Mutating a nanobody against the theta subunit of DNA polymerase III

The target was the theta subunit of DNA polymerase III from Enterobacterales: MNKTLAGLSKEEMDKVSAGLAAGTVAVRERNNLPVNADEVEMEQPEHLRAYFRERLEHYRQQPAKK

The starting nanobody, numbered sequentially along its chain: QVQLVESGGALVQPGGSLRLSCAASGFNLKILLARWYRQAPGKEREWVAGILGEDGRTSYEDSVKGRFTISRDDARNTVYLQMNSLKPEDTAVYYCAAHILVRGPINRDEKYWGQGTQVTVSS

Predicted starting complex, target first:
């Protein structure tokens, strides 16, 4: 569904989900909790893995956002 | 432990309605994003609908648009799927999945899946 009627496309929702996953990884790494960033990356849709990696690197360089 | 539990699946006639519920159990939870998926026998799981937690924006797969409505009740940590004008093609096990923030000494957001609830639309 495009944004015009529902306000949120499936692709946008998938990107939100990927960003949340990246934030989670960074928070867990910072707090020494179990996490495997490569496994989380492989769980993302293939076309969003580069986006996931970019968001992960962003969060690694800053305090994790909620 | 946090769990998602779906309920509301049943056998209904074509044209009928059902409301599915997906409840998150636990304390200090906030649903950040929730989705409904479905899987018919012998087919791949497909996305049906999604909702963002706080702003409530929704999205729907084309074949259910206008018939299904996703909603949430933040006080009960529950997401609903209202299904109207049901067709035999809607027959499937319906699953919810959600990113849930668990507040504690370290706030964490994690993804959870429910066990599924069977919806059967048959004349």
């Amino acid at each position: 569904m495009n944004k015009t009627l529902a306000g949120l496309s499936k692709e946008e929702m998938d990107k939100v989900s990927a960003g949340l996953a990246a934030g989670t990884v960074a928070v867990r790494e910072r707090n020494n909790l179990p996490v495997n960033a490569d496994e989380v990356e492989m769980e993302q849709p293939e076309h969003l893995r580069a986006y996931f990696r970019e968001r992960l690197e962003h969060y690694r360089q800053q305090p994790a956002k909620k | 432990q946090v769990q998602l539990v779906e309920s509301g699946g049943a056998l209904v006639q074509p044209g009928g309605s059902l409301r599915l519920s997906c409840a998150a159990s636990g304390f200090n939870l906030k649903i950040l994003l929730a989705r409904w998926y479905r899987q018919a026998p012998g087919k791949e799981r497909e996305w049906v609908a999604g909702i963002l937690g706080e702003d409530g924006r929704t999205s729907y797969e084309d074949s259910v648009k206008g018939r299904f409505t996703i909603s949430r009740d933040d006080a009960r940590n529950t997401v609903y799927l209202q299904m109207n004008s049901l067709k035999p093609e809607d027959t499937a096990v319906y699953y919810c999945a959600a990113h849930i923030l668990v507040r504690g000494p370290i706030n964490r957001d994690e993804k959870y899946w429910g066990q599924g609830t069977q919806v059967t639309v048959s004349s």

All structures and changes in binding described here came from computation, and none was measured.

1. The first variant carried L33G, in the nanobody's CDR1, where leucine rested against M13, V16 and S17 on a target helix. Computed binding went down sharply, and the starting design remained the incumbent. The model could not place the variant with confidence. Glycine has no side chain, so it probably left a largely hydrophobic patch uncovered.

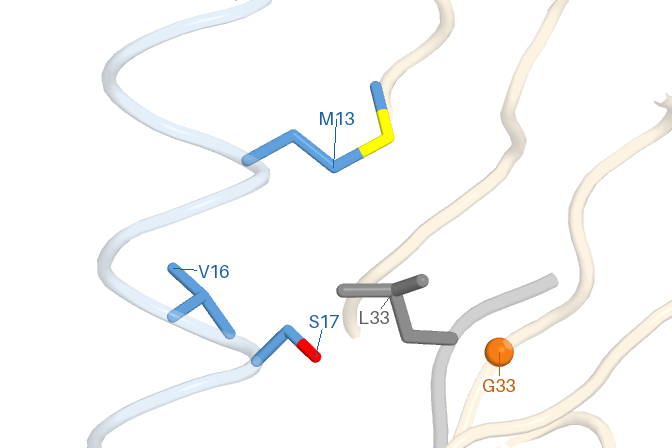
L33G laid onto the incumbent's pose, with the old side chain in gray, the new residue in orange and target M13, V16 and S17 in blue. In every panel, a dashed line is a polar contact in that particular model; the text follows the consensus of the predictions, so the two can differ.

2. E110W replaced a CDR3 glutamate that formed a salt bridge with target R28. Predicted binding was about the same, so the incumbent stayed. The tryptophan lay against target T24, R28 and V35. Elsewhere, binder R35 gained packing against target D14, while binder H99 lost its hydrogen bond to target S17. The added packing may have offset the lost polar contacts.

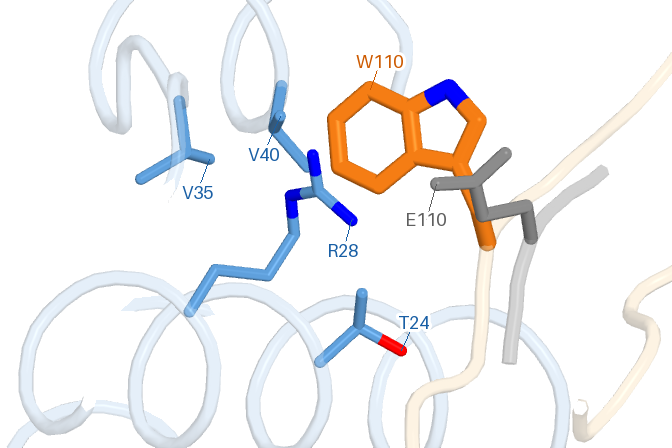
E110W beside target T24, R28, V35 and V40.

3. R35L changed a CDR1 arginine that paired with target D14, leaned on target M13 and hydrogen-bonded to that methionine's backbone. The variant was expected to be a weaker binder. No reliable pose emerged, but leucine can supply neither a charge nor a side-chain hydrogen bond, which likely accounted for the loss.

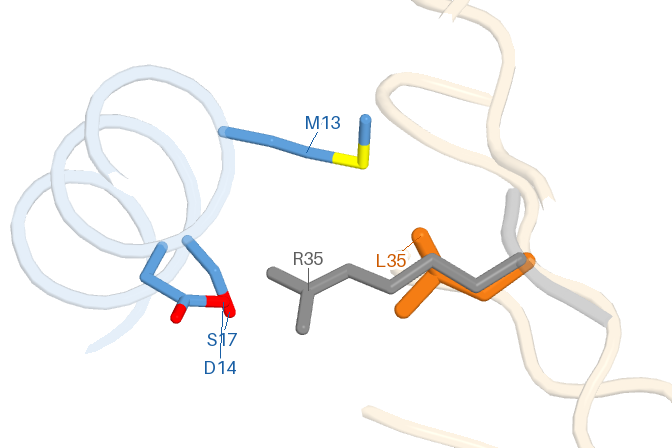
R35L overlaid on the incumbent's pose, near target M13, D14 and S17.

4. R35G exchanged the same arginine, the partner of target M13 and D14, for glycine. This variant was predicted to bind far more weakly than the incumbent. Its placement was uncertain. Glycine presumably gave up the nonpolar bulk that leucine had retained, along with the salt bridge.

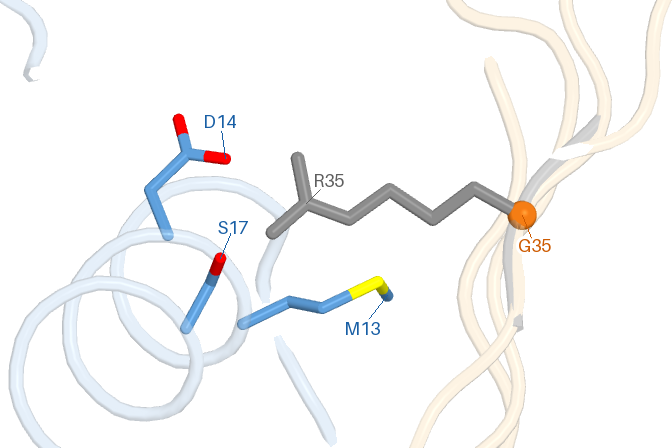
R35G laid onto the incumbent's pose, with target M13, D14 and S17.

5. R35G+E110D altered both salt-bridging residues, removing the arginine facing target D14 and shortening the acid facing target R28. Computed binding went down, and the incumbent held. The missing arginine was a plausible cause, though without a dependable structure, contacts could not explain why the drop was milder than with R35G alone.

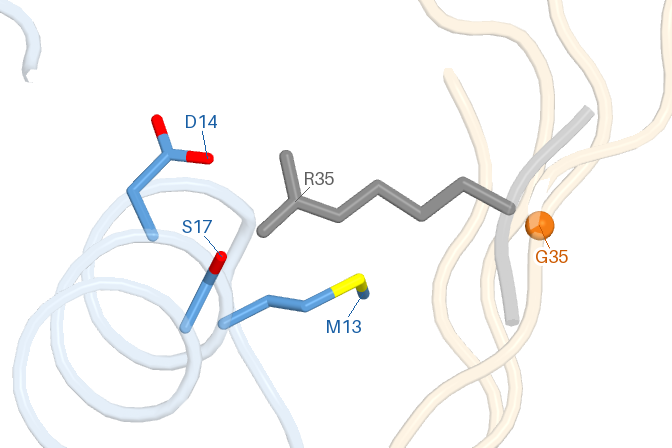
The R35G mutation of this pair on the incumbent's pose, beside target M13, D14 and S17.

6. In CDR2, S59N replaced a serine that touched L8 in a target loop and hydrogen-bonded to its backbone. By the model, the variant was much less likely to bind. It had no well-defined pose. Asparagine also makes hydrogen bonds, but its extra length may have been a poor fit so close to the target's backbone.

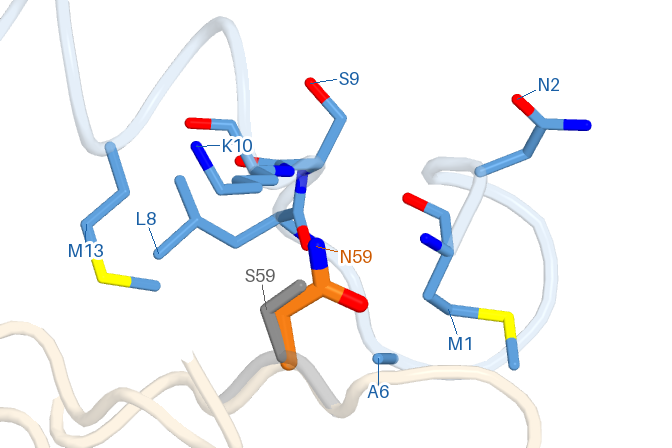
S59N overlaid on the incumbent's pose, among target residues including L8, S9, K10 and M13.

7. R108I changed a CDR3 arginine that sat close to another positive charge, target R28. The variant was predicted to bind far more tightly and became the incumbent. The isoleucine nestled against target T24 and R28. Binder L52 also reached target V16, while binder R35 lost its hydrogen bond to the backbone of target M13. The swap probably relieved charge repulsion and supplied a nonpolar partner for the threonine's methyl group and the target arginine's carbon chain.

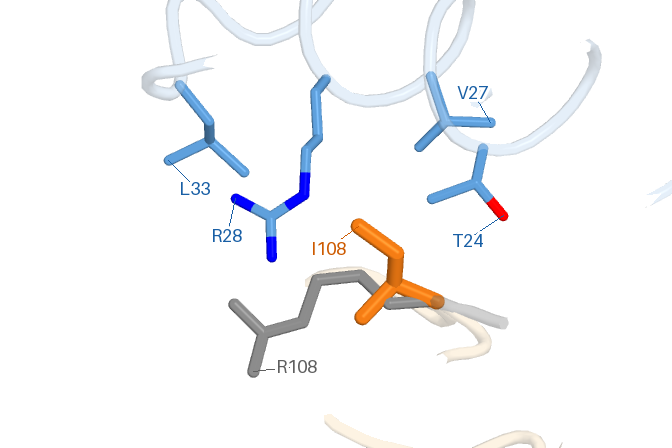
R108I with target T24, V27, R28 and L33.

8. With R108I carried forward, T58L+E110Q changed a CDR2 threonine that grazed target L8 and the glutamate paired with target R28. The result was expected to be a weaker binder than the new incumbent. The leucine only brushed target A6, G7 and L8, the glutamine held R28 by a hydrogen bond, and binder L33 lost contact with target V16. Unlike tryptophan, glutamine may have surrendered the salt bridge without compensating packing, but either mutation could have been responsible.

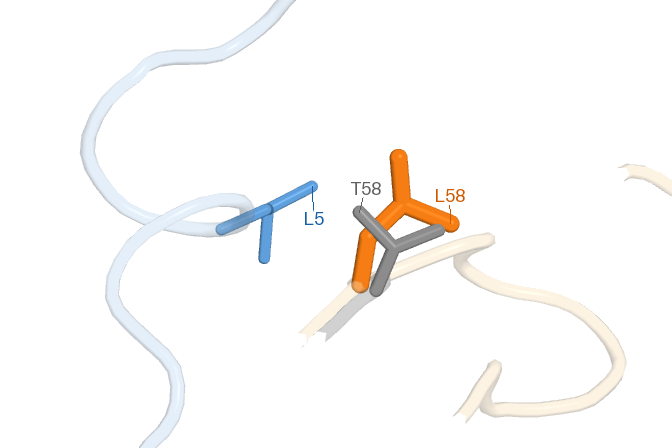
T58L shown with target L5.

9. L33H+R35Y put rings at two CDR1 positions. The leucine had covered target M13, V16 and S17, and the arginine had engaged M13, D14 and, in this incumbent, S17. Computed binding went down steeply. The histidine met target V16 and L20, the tyrosine kept only M13, and binder L32 came away from target L20. Losing the salt bridge and rearranging the hydrophobic contacts may both have mattered.

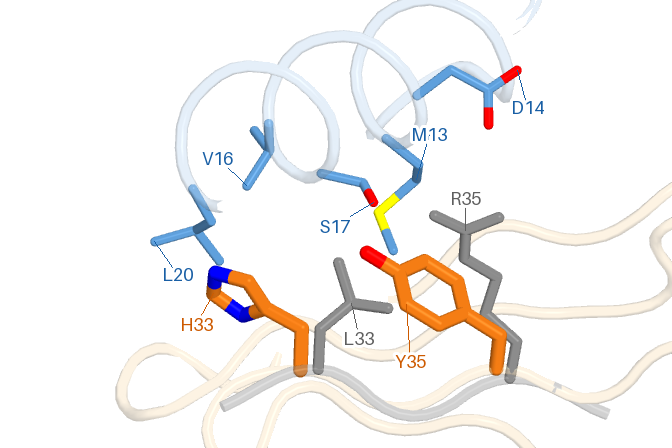
L33H+R35Y against target M13, D14, V16, S17 and L20.

10. N107Y+I108Q changed neighbors in CDR3: an asparagine touching the target's last residue, K66, and the isoleucine lying on target T24 and R28. The model made this variant much less likely to bind. Tyrosine reached target T24, but glutamine found no lasting partner. That fit a preference for a hydrophobic side chain at binder position 108, although the tyrosine's share was unknown.

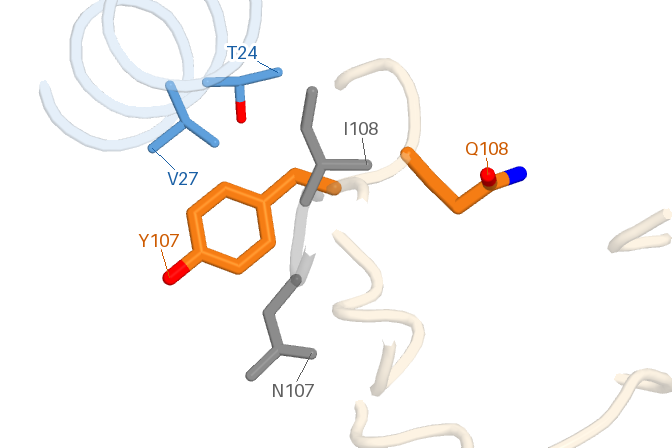
N107Y+I108Q near target T24 and V27, with the incumbent laid onto the variant's pose.

11. G50V+T58I placed branched hydrophobic side chains at two CDR2 positions that had made only glancing contact, with target M13 and L8 respectively. Far weaker binding was predicted. The model settled on no clear arrangement of the complex. Valine may have crowded a space that suited glycine, though the threonine could also have been important.

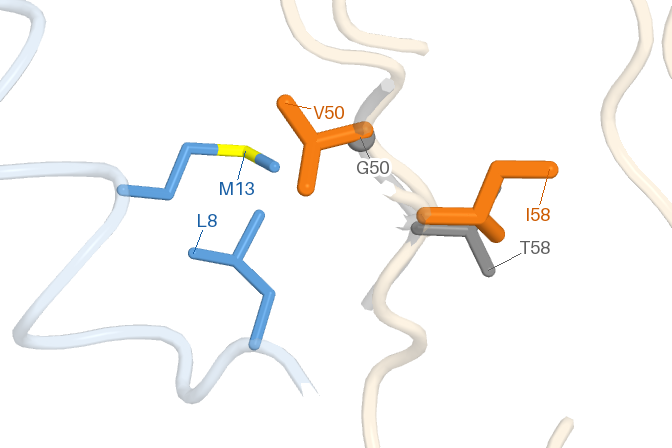
G50V+T58I on the incumbent's pose, with target L8 and M13.

12. L33D+G50R introduced charges in place of the leucine on target M13, V16 and S17 and the glycine at the edge of M13. This variant was expected to be a much weaker binder. Its contacts could not be read reliably. Burying aspartate against nonpolar residues is generally costly, and the long arginine may have lacked room.

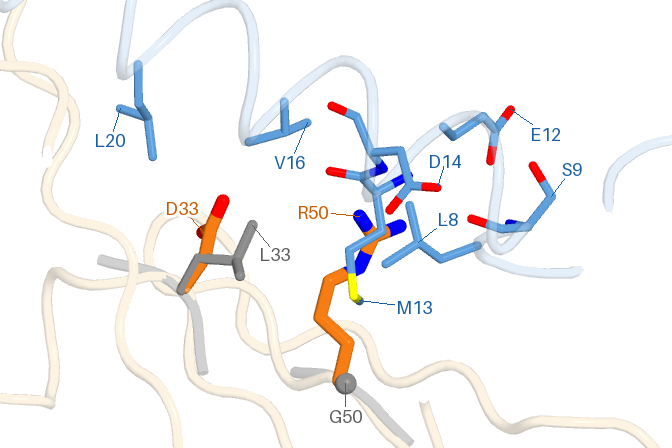
L33D+G50R overlaid on the incumbent's pose, with target residues including L8, E12, M13, D14 and V16.

13. L33F+I108D enlarged the leucine facing target M13, V16 and S17, and swapped the isoleucine on target T24 and R28 for an acid. Computed binding went down by a wide margin. The pose was too uncertain to show whether aspartate paired with R28. Phenylalanine might have been too bulky, the isoleucine's packing might have been missed, or both.

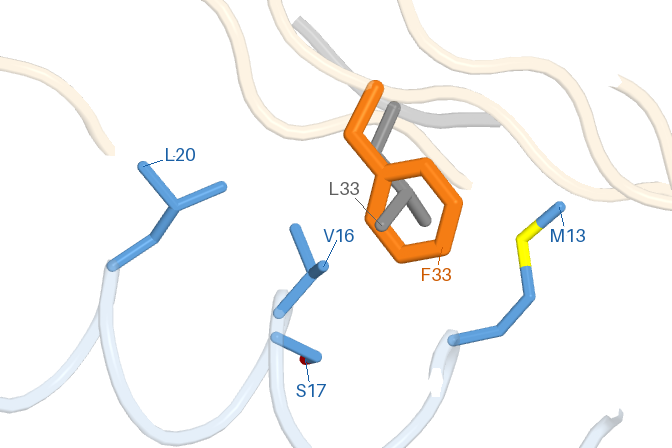
L33F beside target M13, V16, S17 and L20.

14. G50M+N107E replaced the glycine that skimmed target M13 and the asparagine next to target K66. By the model, binding became far less likely. No trustworthy pose was found. Glutamate could in principle attract the lysine, but chain ends are often mobile, and any benefit may have been outweighed by crowding from the new methionine.

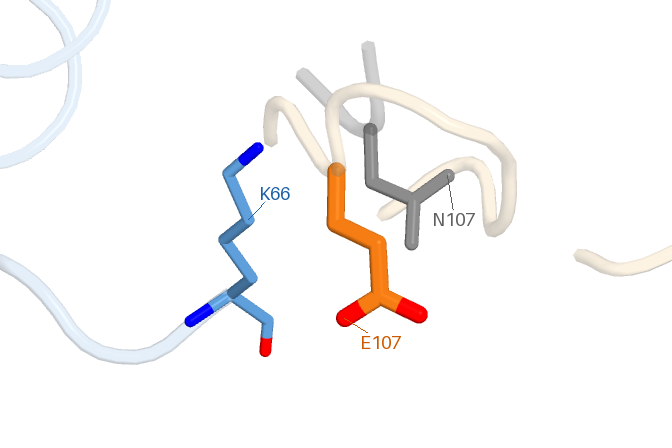
N107E shown with target K66.

15. L33E+R35L changed the CDR1 pair that together held target M13, D14, V16 and S17. The variant was predicted to bind much more weakly. Its position on the target was unresolved, but the chemistry suggested a mismatch: an acid would face the hydrophobic patch, while target D14 would lose its positive partner.

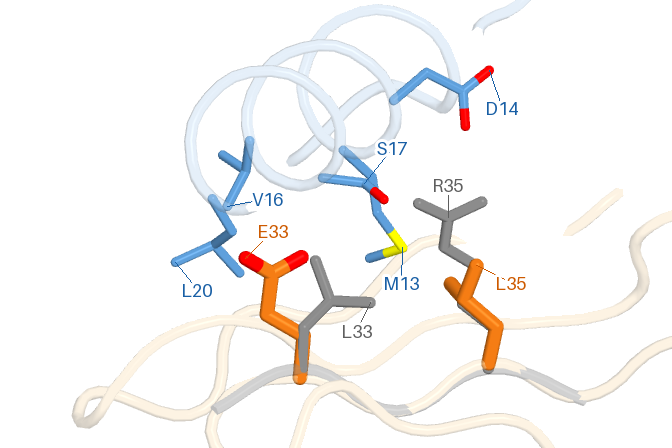
L33E+R35L laid onto the incumbent's pose, with target M13, D14, V16, S17 and L20.

16. H99Q+D109A altered two CDR3 residues. The histidine lay against target S17 and L20 and hydrogen-bonded to S17, while the aspartate bonded to target T24 through both side chain and backbone. Computed binding went up, and the variant became the incumbent. Glutamine kept the histidine's contacts and added a hydrogen bond to the backbone of S17, alanine retained the backbone bond to T24, and the binder's framework W47 gained contact with target M13. Glutamine's flexible amide may have fitted the helix better, and the acid seemed dispensable, but neither mutation was tried alone.

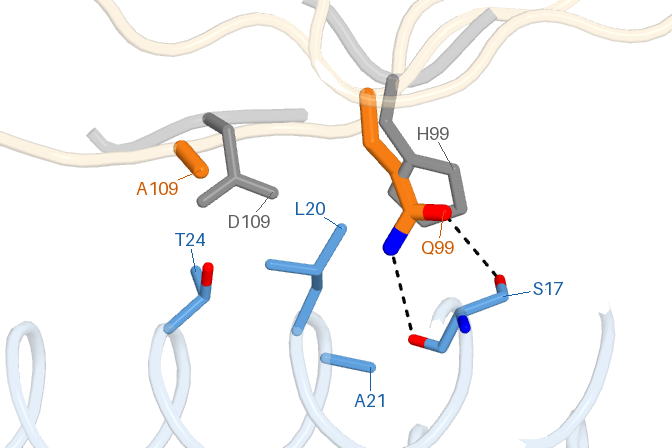
H99Q+D109A with target S17, L20, A21 and T24.

The best design overall carried H99Q+R108I+D109A and was predicted to bind far more tightly than the start, with a confidently modelled interface: QVQLVESGGALVQPGGSLRLSCAASGFNLKILLARWYRQAPGKEREWVAGILGEDGRTSYEDSVKGRFTISRDDARNTVYLQMNSLKPEDTAVYYCAAQILVRGPINIAEKYWGQGTQVTVSS

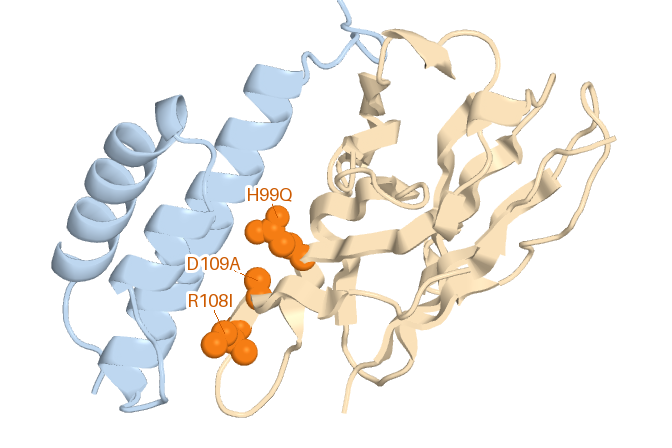
The whole final complex, with the target in pale blue, the binder in pale orange and the side chains of H99Q+R108I+D109A as orange spheres.

The predictions favored a binder that covered the target's helical face from M13 to R28 and held the loop at L8. In CDR1, that meant leucine at position 33 against target M13 and V16, supported by L32 on target L20, and arginine at 35 to pair with target D14. In CDR2, it meant a small hydrogen-bonding serine at 59 beside the backbone of target L8. Keeping binder G50 and T58 also looked safer, although they were only changed alongside other residues.

In CDR3, the clearest preference was for hydrophobic isoleucine at 108, which in the final design lay on target T24, V27 and R28. Glutamine at 99, bonding to target S17, was favored together with alanine at 109, whose backbone held target T24. Position 110 accepted either a salt-bridging glutamate or a broadly packing tryptophan. The predictions argued against a positive charge at binder position 108, stripping the side chain from 33, giving up the arginine at 35 or lengthening 59 to asparagine. More tentatively, from paired mutations, they also disfavored charges or rings at 33, polar replacements at 108 and added bulk at 50.